# Side-chain changes in a minibinder against a McbG-like protein

The site on this McbG-like protein from Gammaproteobacteria poses a mixed chemical problem. A helical stretch presents leucine, phenylalanine and methionine beside an arginine, while the flanking loops combine nonpolar side chains with amides, charges and accessible backbone. A binder has to cover the nonpolar surface while leaving the polar groups either water or a hydrogen-bonding partner.

Target sequence: MVGIDWTSINWPSYHADFELSFKHCVLNDNSFFGLTLNNLHLEECKMHDVDFREGDFTESNIIYCDLTGAQFMKSNLQGCDFTESSNYAINPFENNIKEAKFSRWEAFSLLECMGIELVD

Starting minibinder: SEEELKEAAENALDGGKLAIKIIEEFDGEPLRRRYYEQLKERLKKIAEELKAENPEIGAEFVERMEALLN

Predicted structure:
Amino acid sequence: MVGIDWTSINWPSYHADFELSFKHCVLNDNSFFGLTLNNLHLEECKMHDVDFREGDFTESNIIYCDLTGAQFMKSNLQGCDFTESSNYAINPFENNIKEAKFSRWEAFSLLECMGIELVD
Amino acid sequence: SEEELKEAAENALDGGKLAIKIIEEFDGEPLRRRYYEQLKERLKKIAEELKAENPEIGAEFVERMEALLN
Repeated sequence: MVGIDWTSINWPSYHADFELSFKHCVLNDNSFFGLTLNNLHLEECKMHDVDFREGDFTESNIIYCDLTGAQFMKSNLQGCDFTESSNYAINPFENNIKEAKFSRWEAFSLLECMGIELVD
Repeated sequence: SEEELKEAAENALDGGKLAIKIIEEFDGEPLRRRYYEQLKERLKKIAEELKAENPEIGAEFVERMEALLN
């Protein structure tokens, strides 16, 4: 499912806390811009250049995913689990990352997004 | 808006907490000190921006920022 714009979908009236799940999917170039999709479950997905800007994704699981080029800005990521996901660039000063989980090996990306220059 | 500024301040403080946690994982006092100084500079810059927009929010942020860095 490449290049899908989820903002153009008429969500069901009962969808307020609806759990959406994608496992082993290729979601490159999808857009979730400005959506409220709490408790998302994204597992083992390729999500190159996905637009997560200005959305509310609290308590979502985004695990074992490749997030190369994915955009996060002004988004609520509170309680999100990014364990084992890679290649993300999430600026903690520009997103709500309260209680979010990140793998140790991606820690450098978080510091760099905050403007900290890492040295060898 | 005031709500947006308060949210920005909370994000910056939560980001600072995370940064400290990550920095503490590095070996070597000189390296950790280098990263702490850069974090302090970034947080002070945010404090200046917040104070320019709303002096009360900025002042509260400075107080909380200093508590975090000590």

All structures and outcomes here are model predictions, not experimental findings.

In the starting design, binder helix 1 runs from target N95 and N96 to the helical face around target L111. Helix 2 meets target F93 and the segment from M114 to V119. The binder has 70 residues, so any higher residue number belongs to the target. Each mutant is made from the current lead, initially the starting design, and is compared with it.

## 1. I22T/R42Y

Binder I22 rests against target A107, L110 and L111, and R42 hydrogen-bonds to the backbone of target M114. The double mutant ranks far lower than the starting design. It has no reliable bound structure, so its contacts are unknown. A small, polar threonine may suit the nonpolar patch poorly, but its effect cannot be separated from that of the tyrosine.

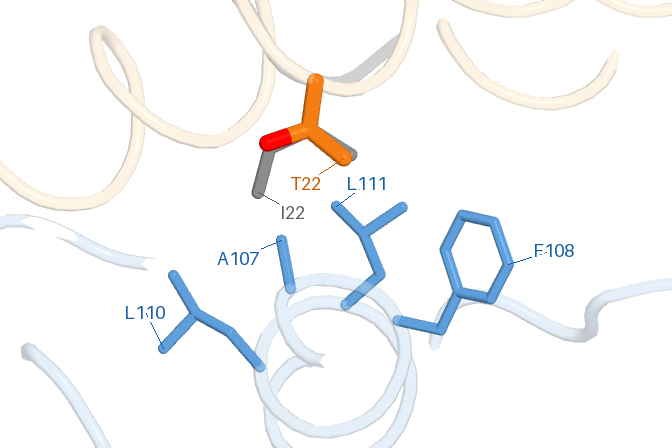
I22T is shown with the old side chain in gray, the new one in orange, and target A107, F108, L110 and L111 in blue. Throughout, dashed lines are the polar contacts of just the one model drawn; only those that persist from model to model count as bonds in the text.

## 2. G15L

G15, in helix 1, only grazes target P92, F93, I97 and M114. Leucine here is expected to reduce affinity greatly, and the binder can no longer be placed with confidence. The helix probably passes too close to the target to leave room for a large side chain.

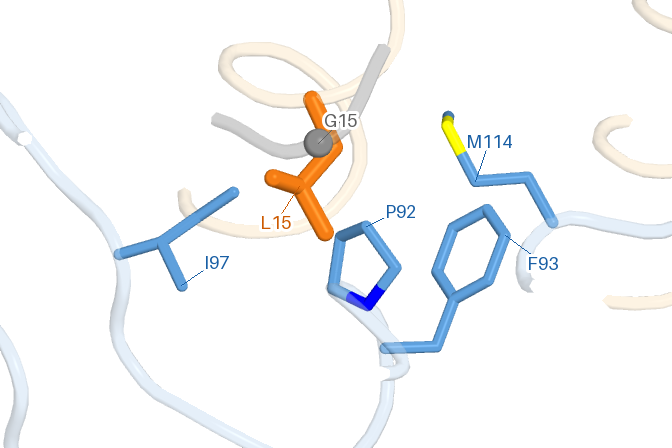
G15L is shown with target P92, F93, I97 and M114.

## 3. E25V/L31M

Binder E25 forms a salt bridge with target R104, while L31 brushes target V119. This mutant is expected to be a weaker binder. V25 and the unchanged I22 now lie against target F108, and M31 makes no lasting contact. The added nonpolar contact may not repay the lost charge pair, although the methionine could also contribute.

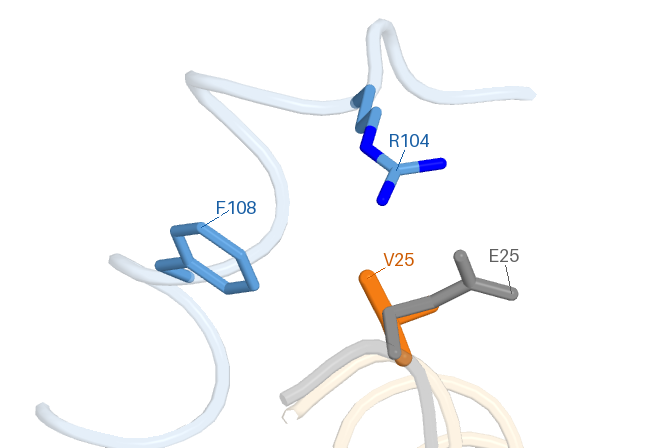
E25V appears beside target R104 and F108.

## 4. R34E/R42M

Both arginines sit in helix 2, R34 against target V119 and R42 hydrogen-bonded to the target M114 backbone. The mutant ranks far lower. E34 hardly reaches V119, which binder Y35 now packs against, and M42 exchanges the hydrogen bond for contact with target F93, M114, G115 and I116. Removing two positive charges and adding a negative one may be unfavorable near target E117.

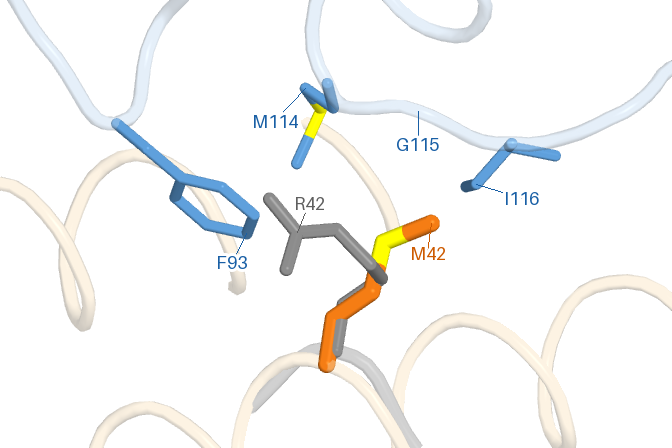
R42M is drawn with target F93, M114, G115 and I116.

## 5. G15W

Tryptophan replaces the binder glycine that skims target P92, F93, I97 and M114. The result is expected to be a much weaker binder, and no dependable complex emerges. As with leucine, the likely cause is bulk that keeps helix 1 from settling onto the target.

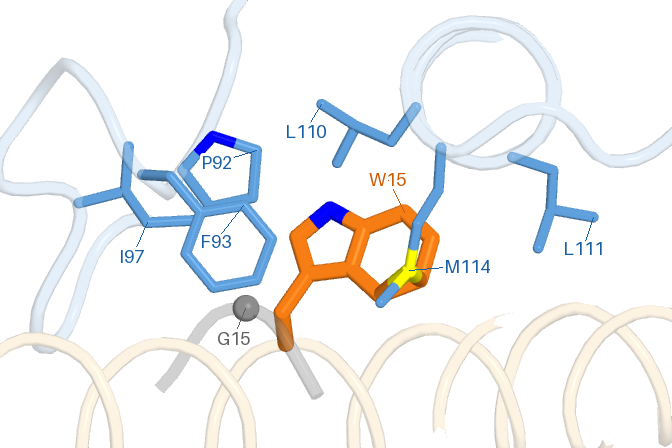
G15W is shown among target P92, F93, I97, L110, L111 and M114.

## 6. L18V/E25D

Binder L18 contacts target I97 and F102, and E25 pairs with target R104. Shortening both side chains is expected to reduce affinity. D25 keeps the salt bridge, while V18 retains I97 but loses F102. Elsewhere, binder I22 gains target F108 and binder F26 loses target L111. Because the charge pair survives, poorer nonpolar packing is a plausible cause, though neither change is tested alone.

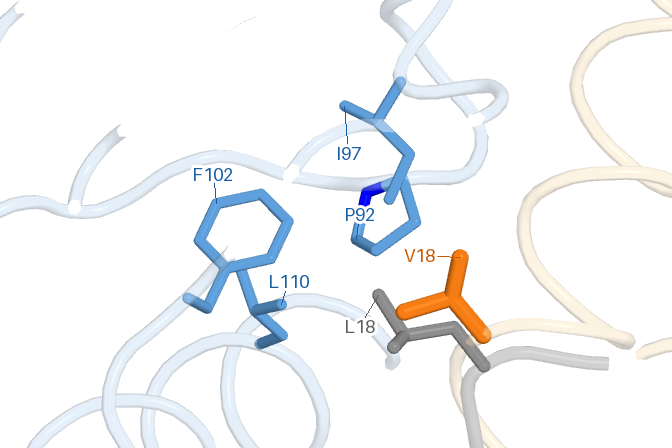
L18V appears with target P92, I97, F102 and L110.

## 7. I22R

Arginine replaces the binder isoleucine that covers target A107, L110 and L111. The mutant ranks far lower and has no well-defined binding position. Burying a long, charged side chain against this hydrocarbon surface would cost it its hydration, which probably explains the result.

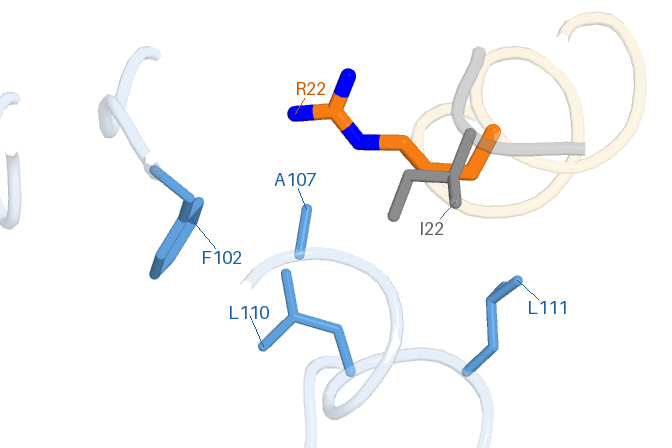
I22R is drawn with target F102, A107, L110 and L111.

## 8. L18I/L39M

Binder L18 lies against target I97 and F102, while L39 in helix 2 lightly touches target F93 and I116. Together the changes are expected to reduce affinity sharply. I18 keeps only I97, and M39 merely brushes I116. Binder I22 and R42 gain packing with target F108 and F93, respectively, while R34 and Q38 lose it with target V119 and E117. Both changes preserve nonpolar character, so altered shape may be what unsettles the fit.

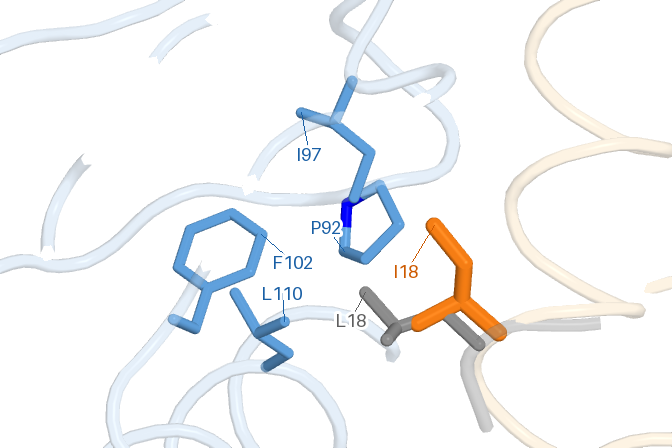
L18I is shown with target P92, I97, F102 and L110.

## 9. A12G/R42Y

A12 in helix 1 makes marginal contact with target F93, and R42 bonds to the target M114 backbone. This pair ranks far lower, leaving the starting design as the current lead. No trustworthy complex is predicted. Glycine may destabilize the helix, or tyrosine, which also appears in mutant 1, may fit poorly at position 42.

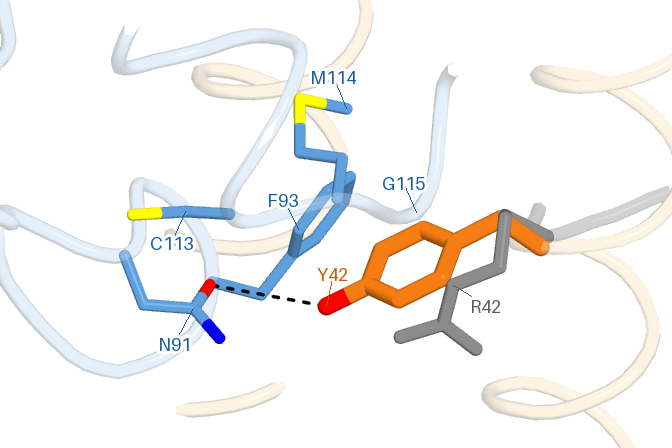
R42Y appears with target N91, F93, C113, M114 and G115.

## 10. R42Q

Glutamine replaces the binder arginine that hydrogen-bonds to the backbone of target M114. The change is expected to enhance affinity, and this mutant becomes the current lead. Q42 lies against target M114 and G115 without that hydrogen bond. A shorter, neutral side chain may fit the end of the target helix more closely and cost less to remove from water.

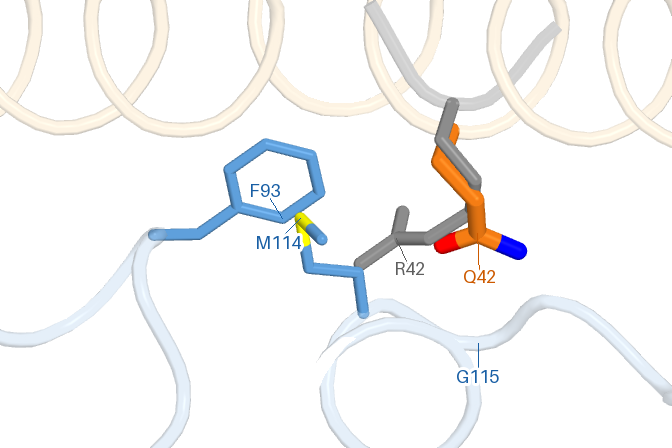
R42Q is drawn with target F93, M114 and G115.

## 11. I22V

In the current lead, which carries R42Q, binder I22 still covers target A107, L110 and L111. The valine mutant ranks lower. V22 keeps A107 and L111 but no longer reaches L110. Binder L39 also loses target I116, while binder D14 gains a salt bridge with target K98. With one carbon fewer, valine probably underfills the patch.

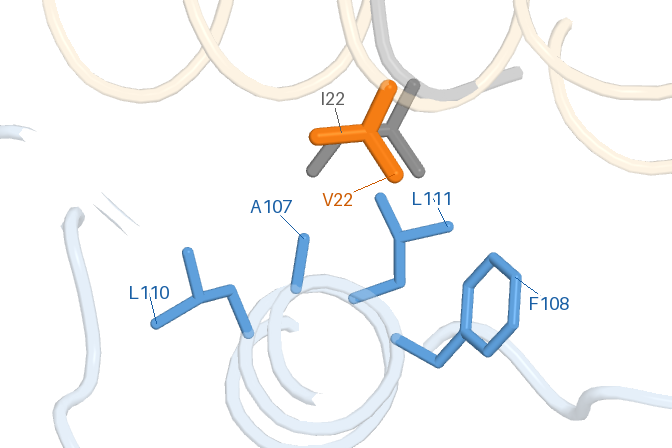
I22V is shown with target A107, F108, L110 and L111.

## 12. N11V/I22L

Binder N11 touches target N95 in the current lead, and I22 meets target A107, L110 and L111. The mutant is expected to be a stronger binder, so both changes are carried forward with R42Q.

V11 contacts target N95 and N96, and L22 keeps the partners of the isoleucine. Binder E25, F26 and Q42 gain contact with target F108, L118 and F93, respectively. These scattered gains suggest that the whole binder seats more closely, though neither change can be credited alone.

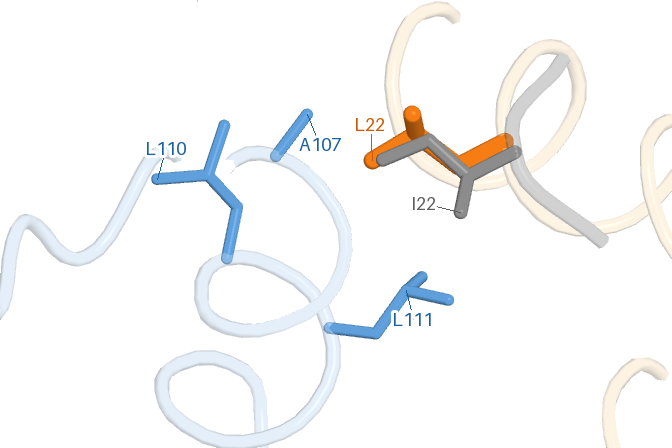
I22L appears beside target A107, L110 and L111.

## 13. V11H/L18K

Binder V11 lies against target N95 and N96, and L18 now contacts target P92 and I97. This mutant ranks far lower than the current lead. H11 keeps only N96, K18 stretches across target I97, F102 and L110, and binder F26 loses target L118. Placing a charge among nonpolar groups is a likely penalty, to which the histidine may add.

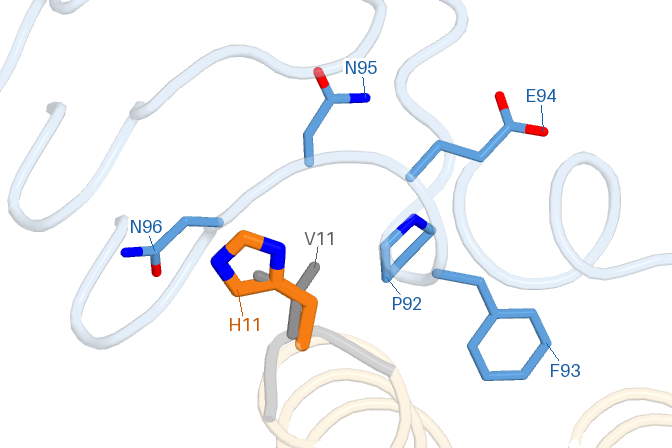
V11H is drawn with target P92, F93, E94, N95 and N96.

## 14. L22N/Q42N

Binder L22 covers target A107, L110 and L111, while Q42 rests on target F93, M114 and G115. Asparagine at both positions is expected to reduce affinity greatly. N22 retains only L111, and N42 trades its packing for a hydrogen bond to the G115 backbone. Binder I23, E25 and L39 lose target L111, F108 and I116, respectively. The short amides probably leave too much nonpolar surface uncovered for the new bond to compensate.

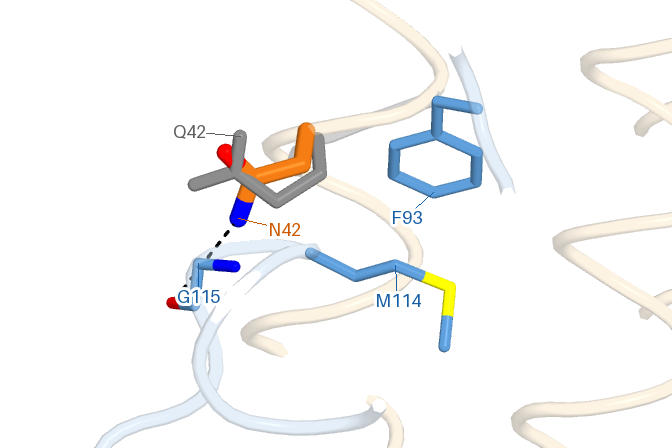
Q42N is shown with target F93, M114 and G115.

## 15. I23V

I23, in helix 1, sits against target L111. With valine in its place, the design ranks lower. V23 still touches L111, so the contacts do not explain the difference. The smaller side chain may simply bury less surface.

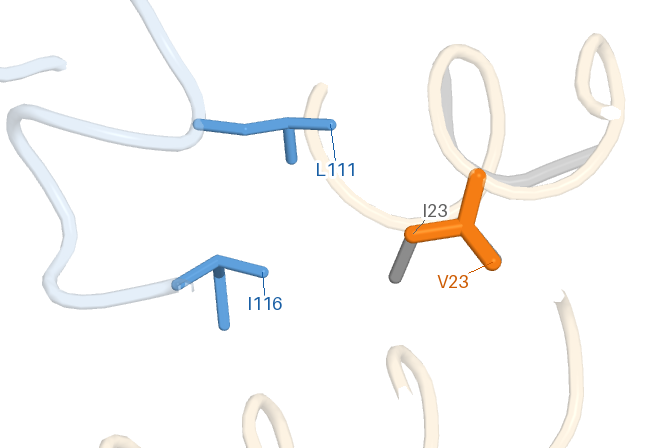
I23V appears with target L111 and I116.

## 16. A19M

The methyl group of binder A19 meets target M114. The methionine mutant is expected to be a much weaker binder. M19 reaches target P92, L110 and L111 as well as M114. Around it, binder L18 shifts from target P92 to F102, L39 shifts from target I116 to F93, I23 loses target L111, and D14 gains target K98. The longer side chain appears to win its contacts by displacing neighbors that already fit.

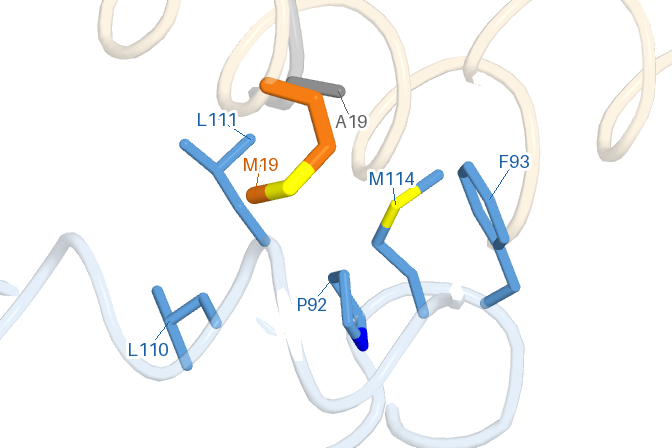
A19M is drawn among target P92, F93, L110, L111 and M114.

## 17. G15W/Q42H

Binder G15 lightly touches target P92, F93 and M114, and Q42 contacts target F93, M114 and G115. The mutant ranks far lower, with no reliable placement on the target. G15W alone has a similar effect in mutant 5, so crowding at position 15 could account for the result, and little can be inferred about histidine.

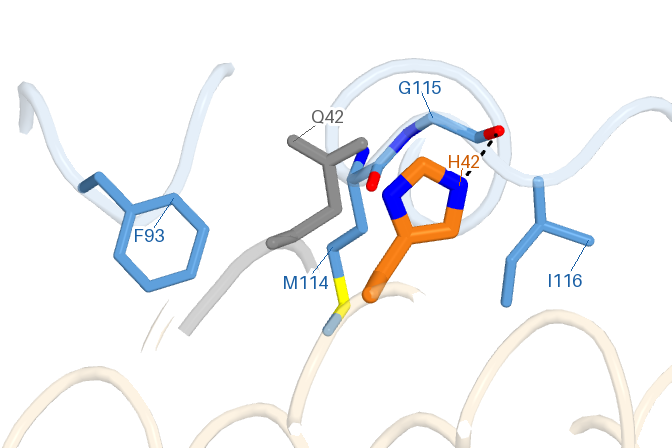
Q42H is shown with target F93, M114, G115 and I116.

## 18. Q42L/L43Y

These neighbors in binder helix 2 both contact target F93, and Q42 also meets target M114 and G115. The changes are expected to reduce affinity by a wide margin. L42 touches target F93, G115 and I116 but not M114, while Y43 stays on F93. Binder L39 loses target I116, although D14, L22 and Y35 gain contacts. Branched leucine or the larger tyrosine may crowd this face of the helix, but the contacts give no clear cause.

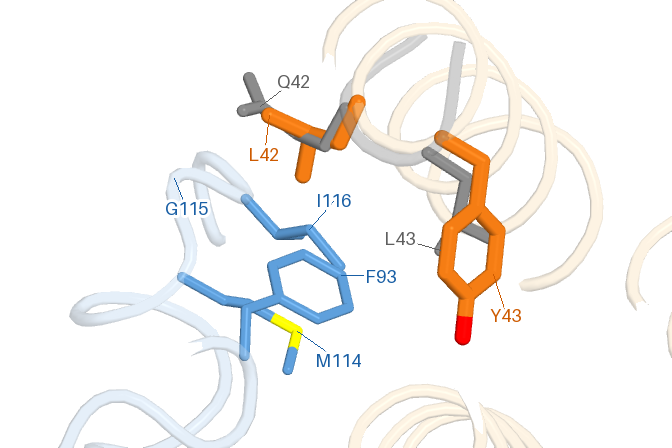
Q42L/L43Y appears with target F93, M114, G115 and I116.

## 19. L22K/R34K

Binder L22 lies on target A107, L110 and L111, while R34 only grazes target V119. This mutant ranks far lower, and the current lead stands. K22 hydrogen-bonds to the target R104 backbone and contacts A107, F108 and L111, giving up L110. Binder L18 moves from target P92 to L110, and K34 remains marginal. Since R34K preserves charge, the likelier cost is lysine on the nonpolar patch, consistent with I22R.

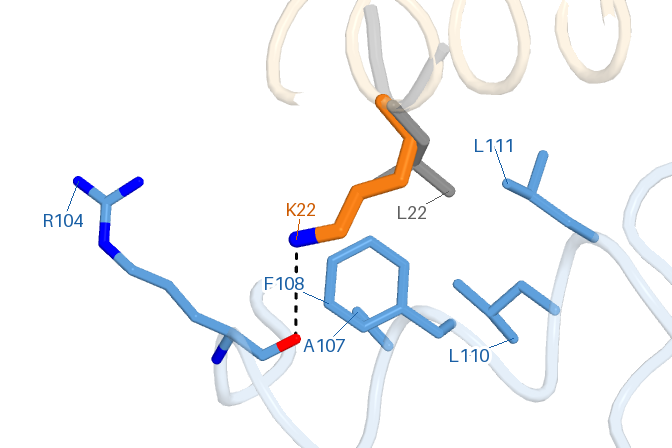
L22K is drawn with target R104, A107, F108, L110 and L111.

## The best design and what the predictions favor

The best design is mutant 12, which carries N11V/I22L/R42Q. It ranks far higher than the starting design, and its interface is predicted with confidence.

Final sequence: SEEELKEAAEVALDGGKLAIKLIEEFDGEPLRRRYYEQLKEQLKKIAEELKAENPEIGAEFVERMEALLN

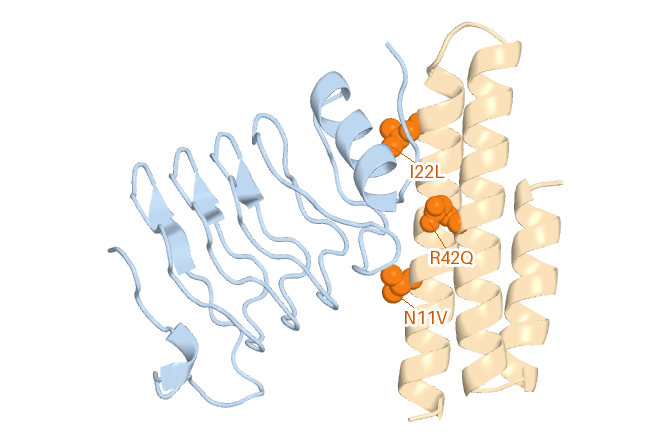
The final complex is shown with the target in pale blue, the binder in pale orange, and the side chains changed by N11V/I22L/R42Q as orange spheres.

The predictions favor a closely fitted nonpolar face on binder helix 1. Position 22 calls for leucine or isoleucine against target A107, L110 and L111, and position 23 favors isoleucine over valine. Binder L18 covers target P92 and I97, V11 meets target N95 and N96, and F26 in the following loop spans target F108, L111 and L118. Small residues are preferred at G15 and A19. At the edge, binder E25 supplies a negative charge for target R104, though its contribution is never isolated.

On helix 2, the predictions favor neutral glutamine over arginine at position 42, beside target F93, M114 and G115. Binder Y35 and Q38 hydrogen-bond to the target backbone at V119 and E117 and join L39 around target I116, while L43 and I46 cover target F93. The roles of F26, Y35, Q38 and I46 rest on modelled contacts alone, since none is varied.

The predictions disfavor bulk at positions 15 and 19, charge at position 22, and shorter side chains at positions 22 and 23. Paired changes also argue, less directly, against small polar residues at position 22 and against replacing L18. Added contacts do not by themselves raise predicted affinity at this site, which appears to favor side chains that fill the available space without displacing their neighbors.